The target is Direct IAP-binding protein with low pI, from Teleostei.

Target sequence: GAGFCAIPFKQADQLTHDSLIKRAASLVTDSSTSFLSQATLALIDATTDYSKAVHTLIALQKRYLDALGKLSAAEEDTIWQVIIGQRAEVNDRRDECARFESTWVSAAKLCETAAEAAYVSGAEHASITMRTNMQVAQAQVDEARKLSAEAERKLAESKVMEVERMSQYVTSLENKDEEEVPEAYLRED

Starting minibinder sequence: MSKSKKEKRKELKKKILKLVKEFVKLYKKAVEEGNIPVDFDDSDLQKDFLKIALKAMRVKSDDDIDELEKAAKALSKILDKFKKKLKKQ

Predicted structure:
Amino acid sequence: GAGFCAIPFKQADQLTHDSLIKRAASLVTDSSTSFLSQATLALIDATTDYSKAVHTLIALQKRYLDALGKLSAAEEDTIWQVIIGQRAEVNDRRDECARFESTWVSAAKLCETAAEAAYVSGAEHASITMRTNMQVAQAQVDEARKLSAEAERKLAESKVMEVERMSQYVTSLENKDEEEVPEAYLRED
Amino acid sequence: MSKSKKEKRKELKKKILKLVKEFVKLYKKAVEEGNIPVDFDDSDLQKDFLKIALKAMRVKSDDDIDELEKAAKALSKILDKFKKKLKKQ
């Protein structure tokens, strides 16, 4: 007896509702992770640009304060205009940070929801992987926030120095205005 | 005799210096308390105050007493706005 006695191995792509929902939930985690990754990069870049702009402003203010009393009125006005322009740049970078912070918060909230949906749908590996990515993204954002906070602290200290040095200079101008003219200067014919 | 004009100029400059010192005192306090608001970090308010004060203290002519009076009034107004912003914190 012959036998073709083949034991059939059933290989089936199961297209059940459960398997299709699980696959869809996993795809949502992929898209959500990509959104979070891009929002994270944007926020880090914006925060770095803000920090650079702040340090440039601090350097400009320091150079101006060091040159007080040594510049013509025209030179002082020129430096003031550069400082004003850099303050506007700092404000623009701060606004950009706020915009990407809002985007990042939205991305993080979406990822949290997607991770939960993936878990309850049976895509537990995708859920765990995304939560790990969320933790890494959070750590990167926290480090960027530390850099931004340090830049803001240094800017505040620089502003205090500016007002103190300007107050001293303004006071010296009153004293200079009230100085007596030496007798040698009064004897020109 | 232009002595009263010179004395008015000196009086106005002392008033302006008092406003500057008060601004510096309040600003330093706000920094120490960590209470510098985003809208107070408005560079226009701080810029206007410092530039007006500096320009006023460079006045050397008795003919420009009106400019000193306008500066003192403007500095008082800016200082009042600053105080109000600090209280909103």

Every structure and outcome here comes from computational prediction, not from measurement.

What happens when the binder takes p.Val20Tyr in helix 1 and p.Lys51Arg in helix 3?

The pair is predicted to be harmless but no improvement, so the starting design stays. Val20 rests against target Ser167, while the larger tyrosine also reaches Met166 and Val170. Arg51 keeps lysine's salt bridge to target Asp77. The binder shifts and picks up contacts elsewhere, yet the added contact brings no net gain.

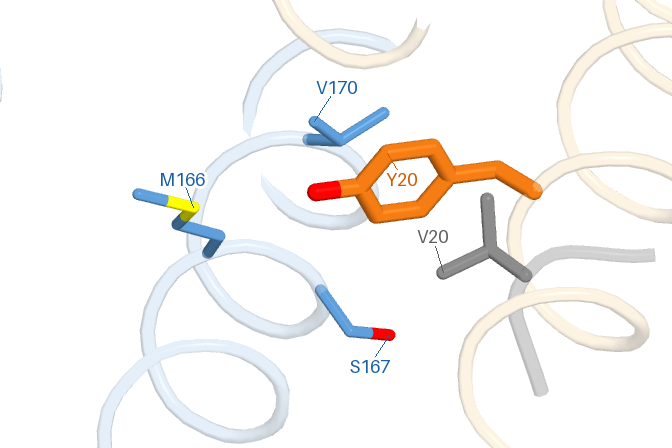
The p.Val20Tyr site, with the old side chain gray, the new one orange, and target Met166, Ser167 and Val170 blue. Throughout, dashed lines are the polar contacts of just the one model drawn; the text counts only contacts that most of the models share.

How does p.Lys14Tyr, in helix 1, fare?

Its predicted effect is neutral, and it is not kept. Lys14 only grazes target Glu174, and tyrosine finds no lasting partner, so little is lost or gained.

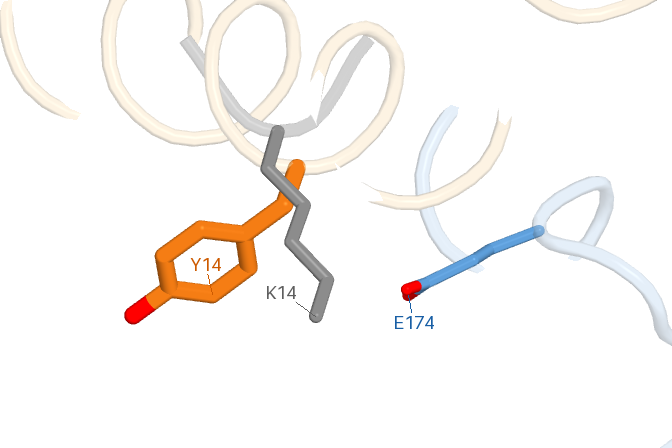
The p.Lys14Tyr site with target Glu174.

What does p.Met57Trp do in helix 3?

It is predicted to be harmful and is dropped. Both side chains lie against target Val170, Leu173 and Glu174. New contacts form elsewhere, but binder Arg9 loses its salt bridge to target Asp177. The rigid ring may fit this patch less comfortably than flexible methionine.

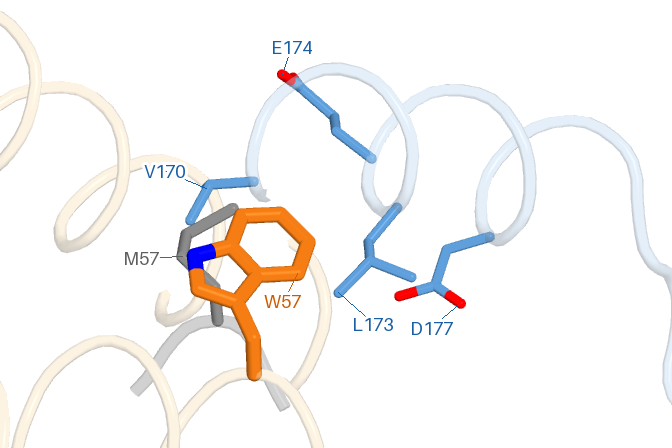
The p.Met57Trp site with target Val170, Leu173, Glu174 and Asp177.

Back in helix 1, what comes of p.Lys14Arg?

This mutation is predicted to be helpful, giving a new best design so far. Where lysine hardly reaches target Glu174, arginine forms salt bridges with both Glu174 and Glu178. Its broad, charged tip probably spans these acidic side chains in a way that neither lysine nor tyrosine does.

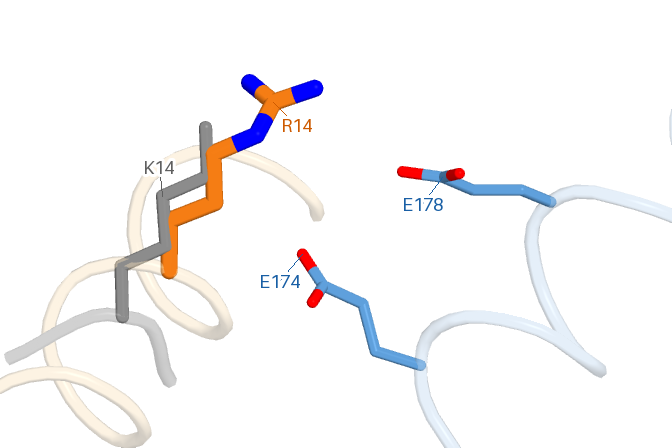
The p.Lys14Arg site with target Glu174 and Glu178.

With Arg14 in place, what follows from p.Phe23Leu in helix 1 and p.Lys51Arg in helix 3?

The prediction is neutral, and neither is retained. Leu23 gives up phenylalanine's faint contact with target Val163. Lys51 now lies against target Trp80; arginine does too, adding a salt bridge to Asp77 and a hydrogen bond to Tyr64. The contacts do not explain why these additions bring no benefit.

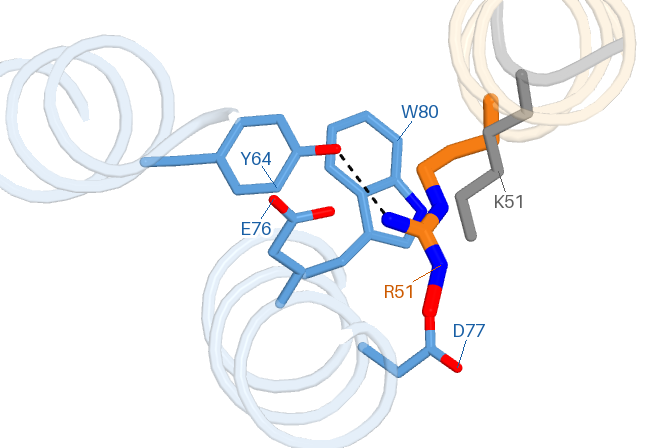
The p.Lys51Arg site with target Tyr64, Glu76, Asp77 and Trp80.

How does the binder respond to p.Leu17His in helix 1 with p.Asp41Trp in helix 2?

Together they are predicted to be harmful and are discarded. His17 keeps leucine's contacts with target Val170, Thr171 and Glu174 and adds hydrogen bonds, but binder Arg14 loses its bridge to Glu174. Asp41 pairs with target Arg87 and Lys159, whereas tryptophan merely leans on Lys159. Losing that negative charge is a plausible cause, though the trial does not separate the mutations.

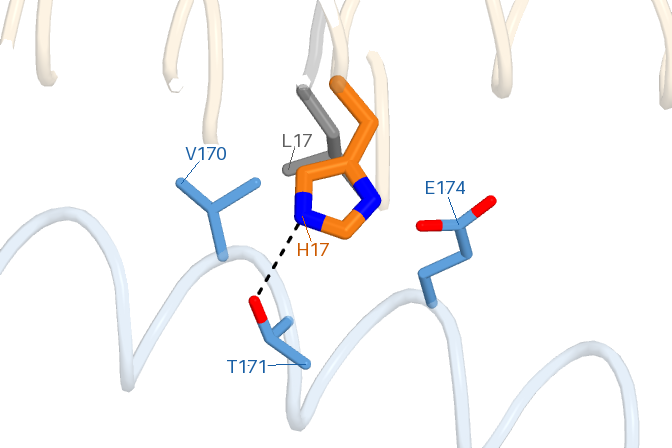
The p.Leu17His site with target Val170, Thr171 and Glu174.

What about p.Asp44Phe, in the loop after helix 2?

It is predicted to be harmless, without earning a place. Aspartate's salt bridge to target Arg87 disappears, and phenylalanine makes no stable contact. That bridge seems dispensable, perhaps because binder Asp41 also engages Arg87.

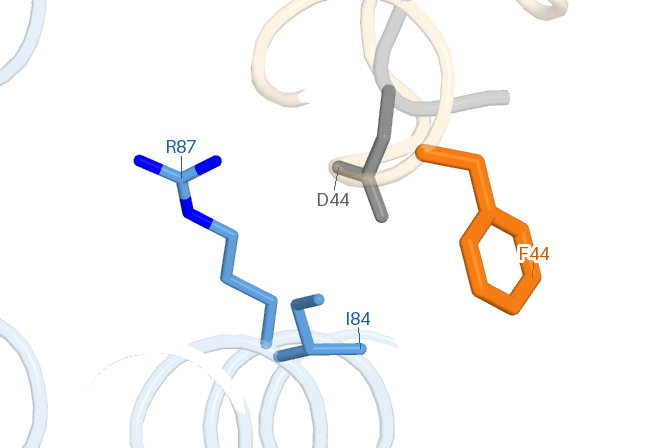
The p.Asp44Phe site with target Ile84 and Arg87.

What results from combining p.Lys28Ile in helix 1 with p.Met57Glu in helix 3?

The combination is predicted to be very harmful and is set aside. Ile28 touches target Val160, Val163 and Glu164 but cannot reproduce lysine's salt bridge to Glu164. Glu57 keeps methionine's neighbours while placing a negative charge beside target Glu174, and binder Arg14 and Leu17 lose contacts nearby. Lost attraction and new repulsion may both contribute.

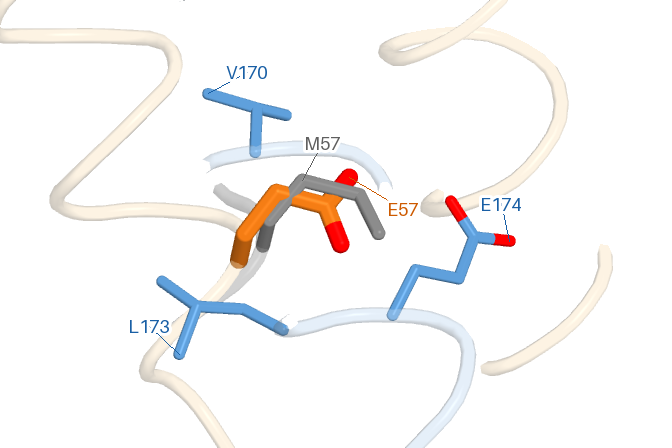
The p.Met57Glu site with target Val170, Leu173 and Glu174.

How do p.Tyr27Arg in helix 1 and p.Leu54Trp in helix 3 fare?

They are rejected, with a strongly harmful predicted effect. Tyr27 lies against target Lys159 and Val163; arginine loses Val163 and brings its positive charge close to that of Lys159. Leu54 covers target Tyr169 and Val170, while tryptophan covers Met166 and Tyr169. The binder shifts and sheds helix 1 contacts, possibly through repulsion, added bulk or both.

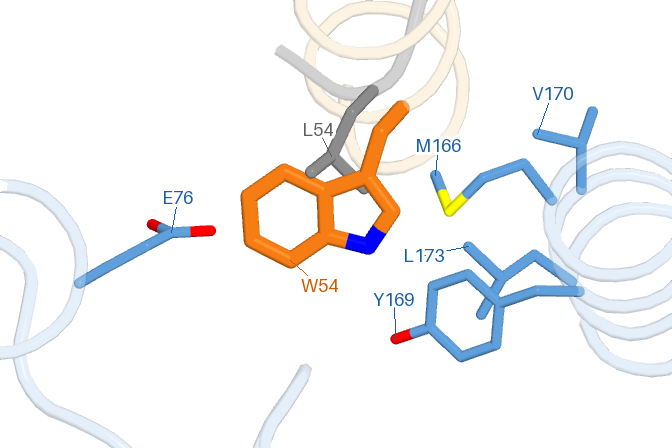
The p.Leu54Trp site with target Glu76, Met166, Tyr169, Val170 and Leu173.

What if helix 1 takes both p.Val24Gln and p.Lys28Tyr?

This pair is also predicted to be very harmful and is not kept. Gln24 retains valine's contact with target Val163 and hydrogen-bonds to Ser167, but sets a polar group by a hydrophobic surface. Tyr28 still touches target Val160 but lacks the bridge to Glu164. Binder Asp41 also loses its bridge to target Lys159. Either mutation could be responsible.

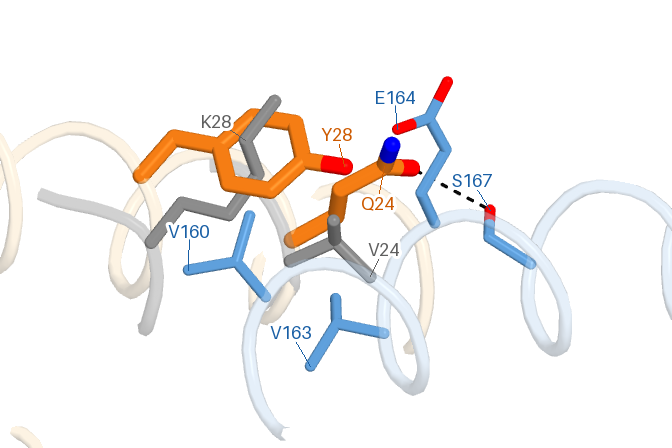
The p.Val24Gln and p.Lys28Tyr sites with target Val160, Val163, Glu164 and Ser167.

What is the effect of p.Met1Ser, at the binder's amino terminus?

It is predicted to be harmless, and the best design so far stands. Neither residue has a lasting contact with the target. Binder Arg14 loses its bridge to target Glu174, which suggests that this bridge alone is not essential.

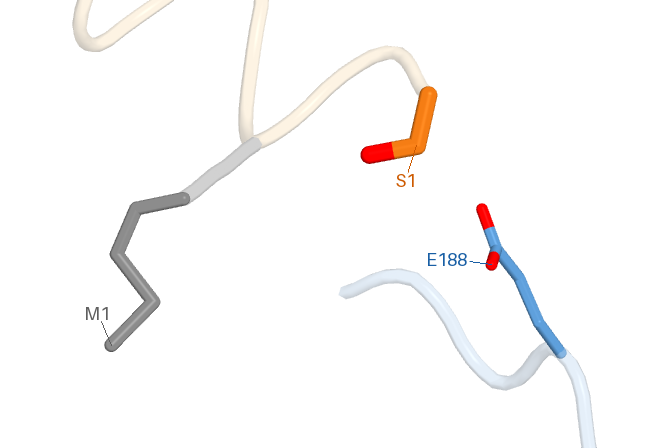
The p.Met1Ser site with target Glu188, the old binder overlaid on the new pose.

How do p.Arg14Lys and p.Lys28Arg, both in helix 1, turn out?

The predicted effect is harmful, so Arg14 and Lys28 remain. Lys14 gives up the bridges to target Glu174 and Glu178. Arg28 still pairs with target Glu164 but no longer lies against Val160. Undoing the earlier gain at position 14 could be explanation enough, leaving the effect of Arg28 uncertain.

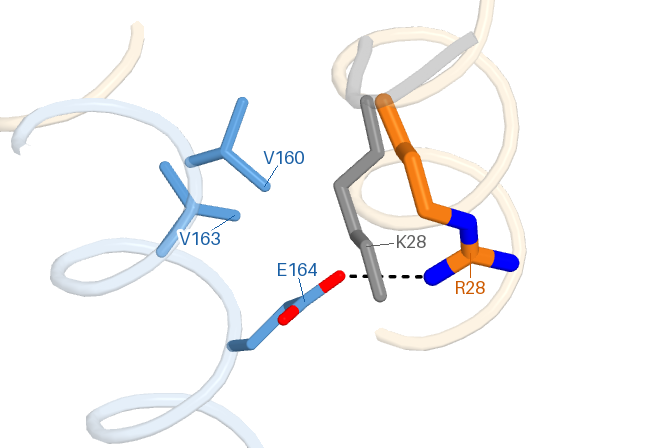
The p.Lys28Arg site with target Val160, Val163 and Glu164.

What happens with p.Lys47Ser and p.Lys51Tyr, a turn apart in helix 3?

The pair is predicted to be very helpful, and both join the best design so far. Lys47 bridges to target Glu162 and touches Trp80, but sits near positively charged Arg87. Serine hydrogen-bonds to Glu162 without that like charge. Tyr51 keeps lysine's contact with target Trp80 and adds a hydrogen bond to Asp77. Relieved repulsion and aromatic packing are both plausible reasons, but neither mutation is tested alone.

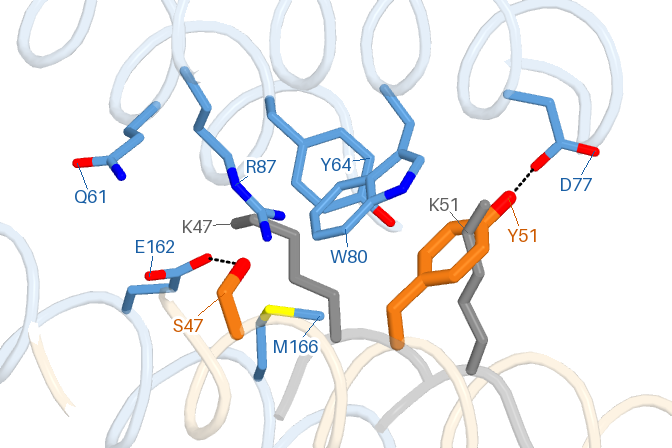
The p.Lys47Ser and p.Lys51Tyr sites with target residues including Asp77, Trp80, Arg87 and Glu162.

On this design, what does the loop mutation p.Asp44Asn do?

It is predicted to be neutral and is left out. Asp44 now forms salt bridges with target Arg87 and Lys159, while asparagine simply rests against Arg87. As with phenylalanine, the charge here appears optional.

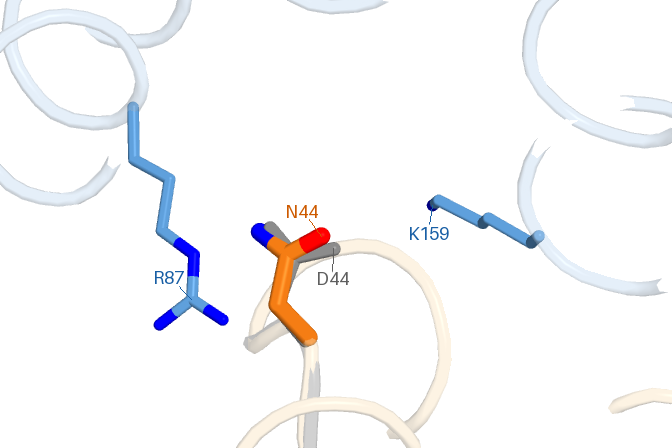
The p.Asp44Asn site with target Arg87 and Lys159.

How does p.Arg9Lys, early in helix 1, compare?

The swap is harmless in the prediction, with no gain, so Arg9 stays. Lysine does not hold arginine's salt bridge to target Asp177, but binder Lys60 takes up that partner and may compensate.

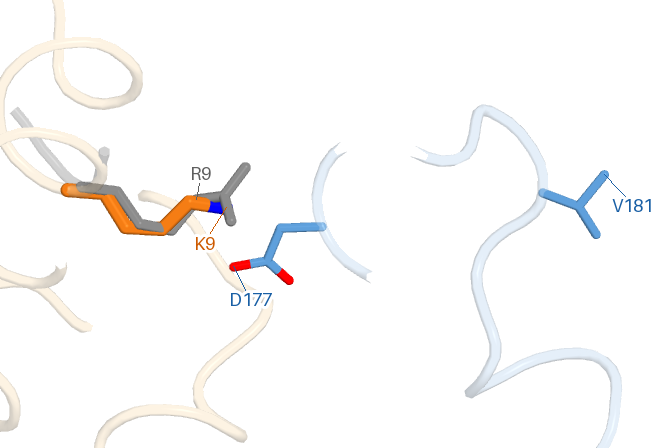
The p.Arg9Lys site with target Asp177 and Val181.

What if p.Ser43His in helix 2 accompanies p.Asp44Asn?

Little change is predicted, and neither is adopted. Position 43 has a backbone hydrogen bond with target Arg87, which survives the new side chain. Asn44 again gives up its salt bridges, and binder Asp42 loses its bridge to target Arg94, with no evident net cost.

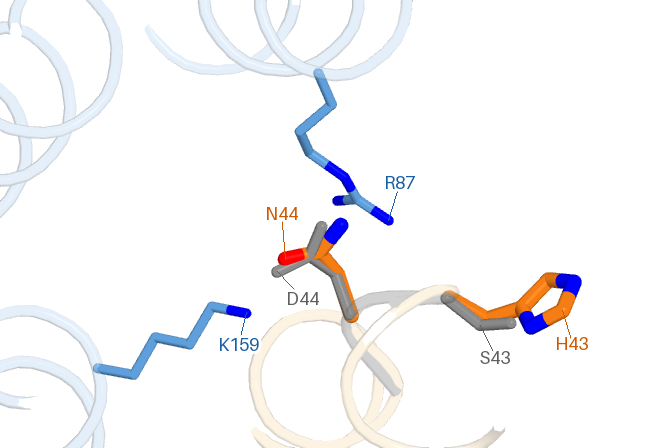
The p.Ser43His and p.Asp44Asn sites with target Arg87 and Lys159.

What comes of p.Leu50Asn in helix 3?

It is predicted to be harmful, so leucine remains. Leu50 nestles against target Val163, Met166 and Ser167, whereas asparagine reaches only Met166. Binder Ser43 also loses its hydrogen bond with target Arg87. Despite contacts gained nearby, a polar amide probably suits this largely hydrophobic patch poorly.

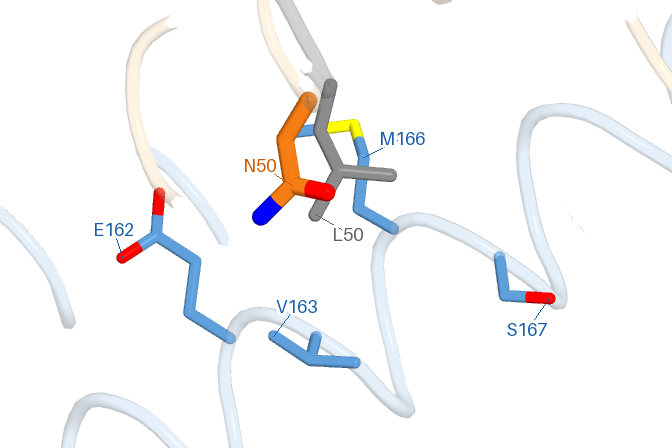
The p.Leu50Asn site with target Glu162, Val163, Met166 and Ser167.

And how does p.Leu17Thr in helix 1 fare?

This mutation is predicted to be harmless, but offers no advantage and is not kept. Leucine touches target Val170 and Glu174; threonine touches Thr171 and Glu174 and hydrogen-bonds to the latter. The polar contact may offset the lost hydrophobic one.

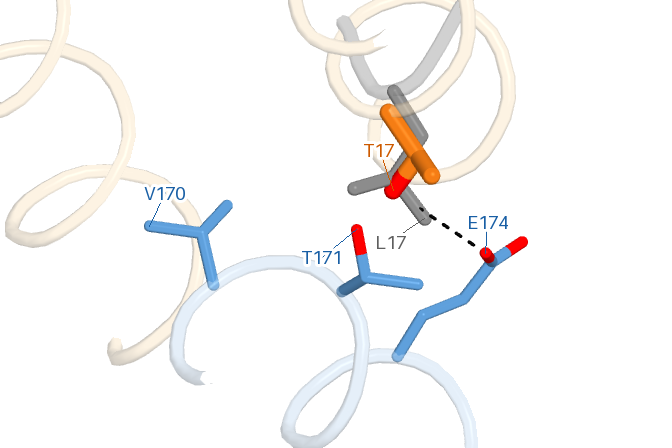
The p.Leu17Thr site with target Val170, Thr171 and Glu174.

The best design overall carries p.Lys14Arg, p.Lys47Ser and p.Lys51Tyr. It is predicted to be far better than the start, and its interface is modelled with confidence.

Final sequence: MSKSKKEKRKELKRKILKLVKEFVKLYKKAVEEGNIPVDFDDSDLQSDFLYIALKAMRVKSDDDIDELEKAAKALSKILDKFKKKLKKQ

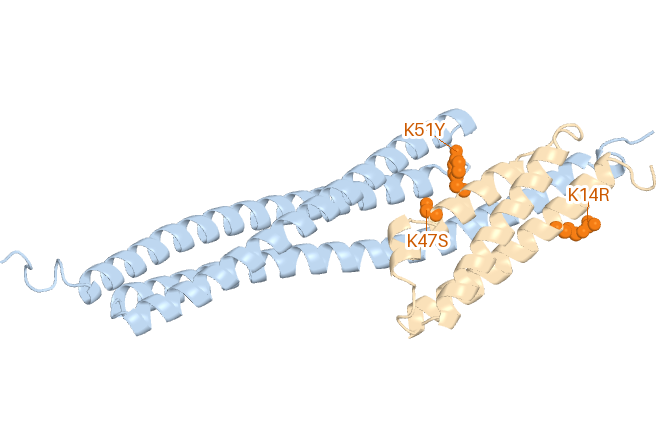
The final complex, with the target pale blue, the binder pale orange, and side chains that differ from the start as orange spheres.

The predictions favor a binder whose helices 1 and 3 cover the target helix from Val160 to Leu173 with largely hydrophobic side chains: Val24, Tyr27, Leu50, Leu54 and Met57. Single mutations support leucine over asparagine at position 50 and methionine over tryptophan at 57. Evidence for the others comes only from paired mutations.

Around that core, they favor binder Arg14 beside target Glu174 and Glu178, and small, polar Ser47 together with aromatic Tyr51 facing target Glu162, Trp80 and Asp77. Less directly, they support keeping binder Lys28 opposite target Glu164 and binder Asp41 near target Lys159. Binder positions 1, 9, 43 and 44 tolerate the substitutions tried, and 17 accepts threonine.

The predictions argue against polar or oversized residues in the core, and suggest avoiding like charges beside target Arg87, Lys159 and Glu174. Added contacts alone are no sure sign of a better predicted binder.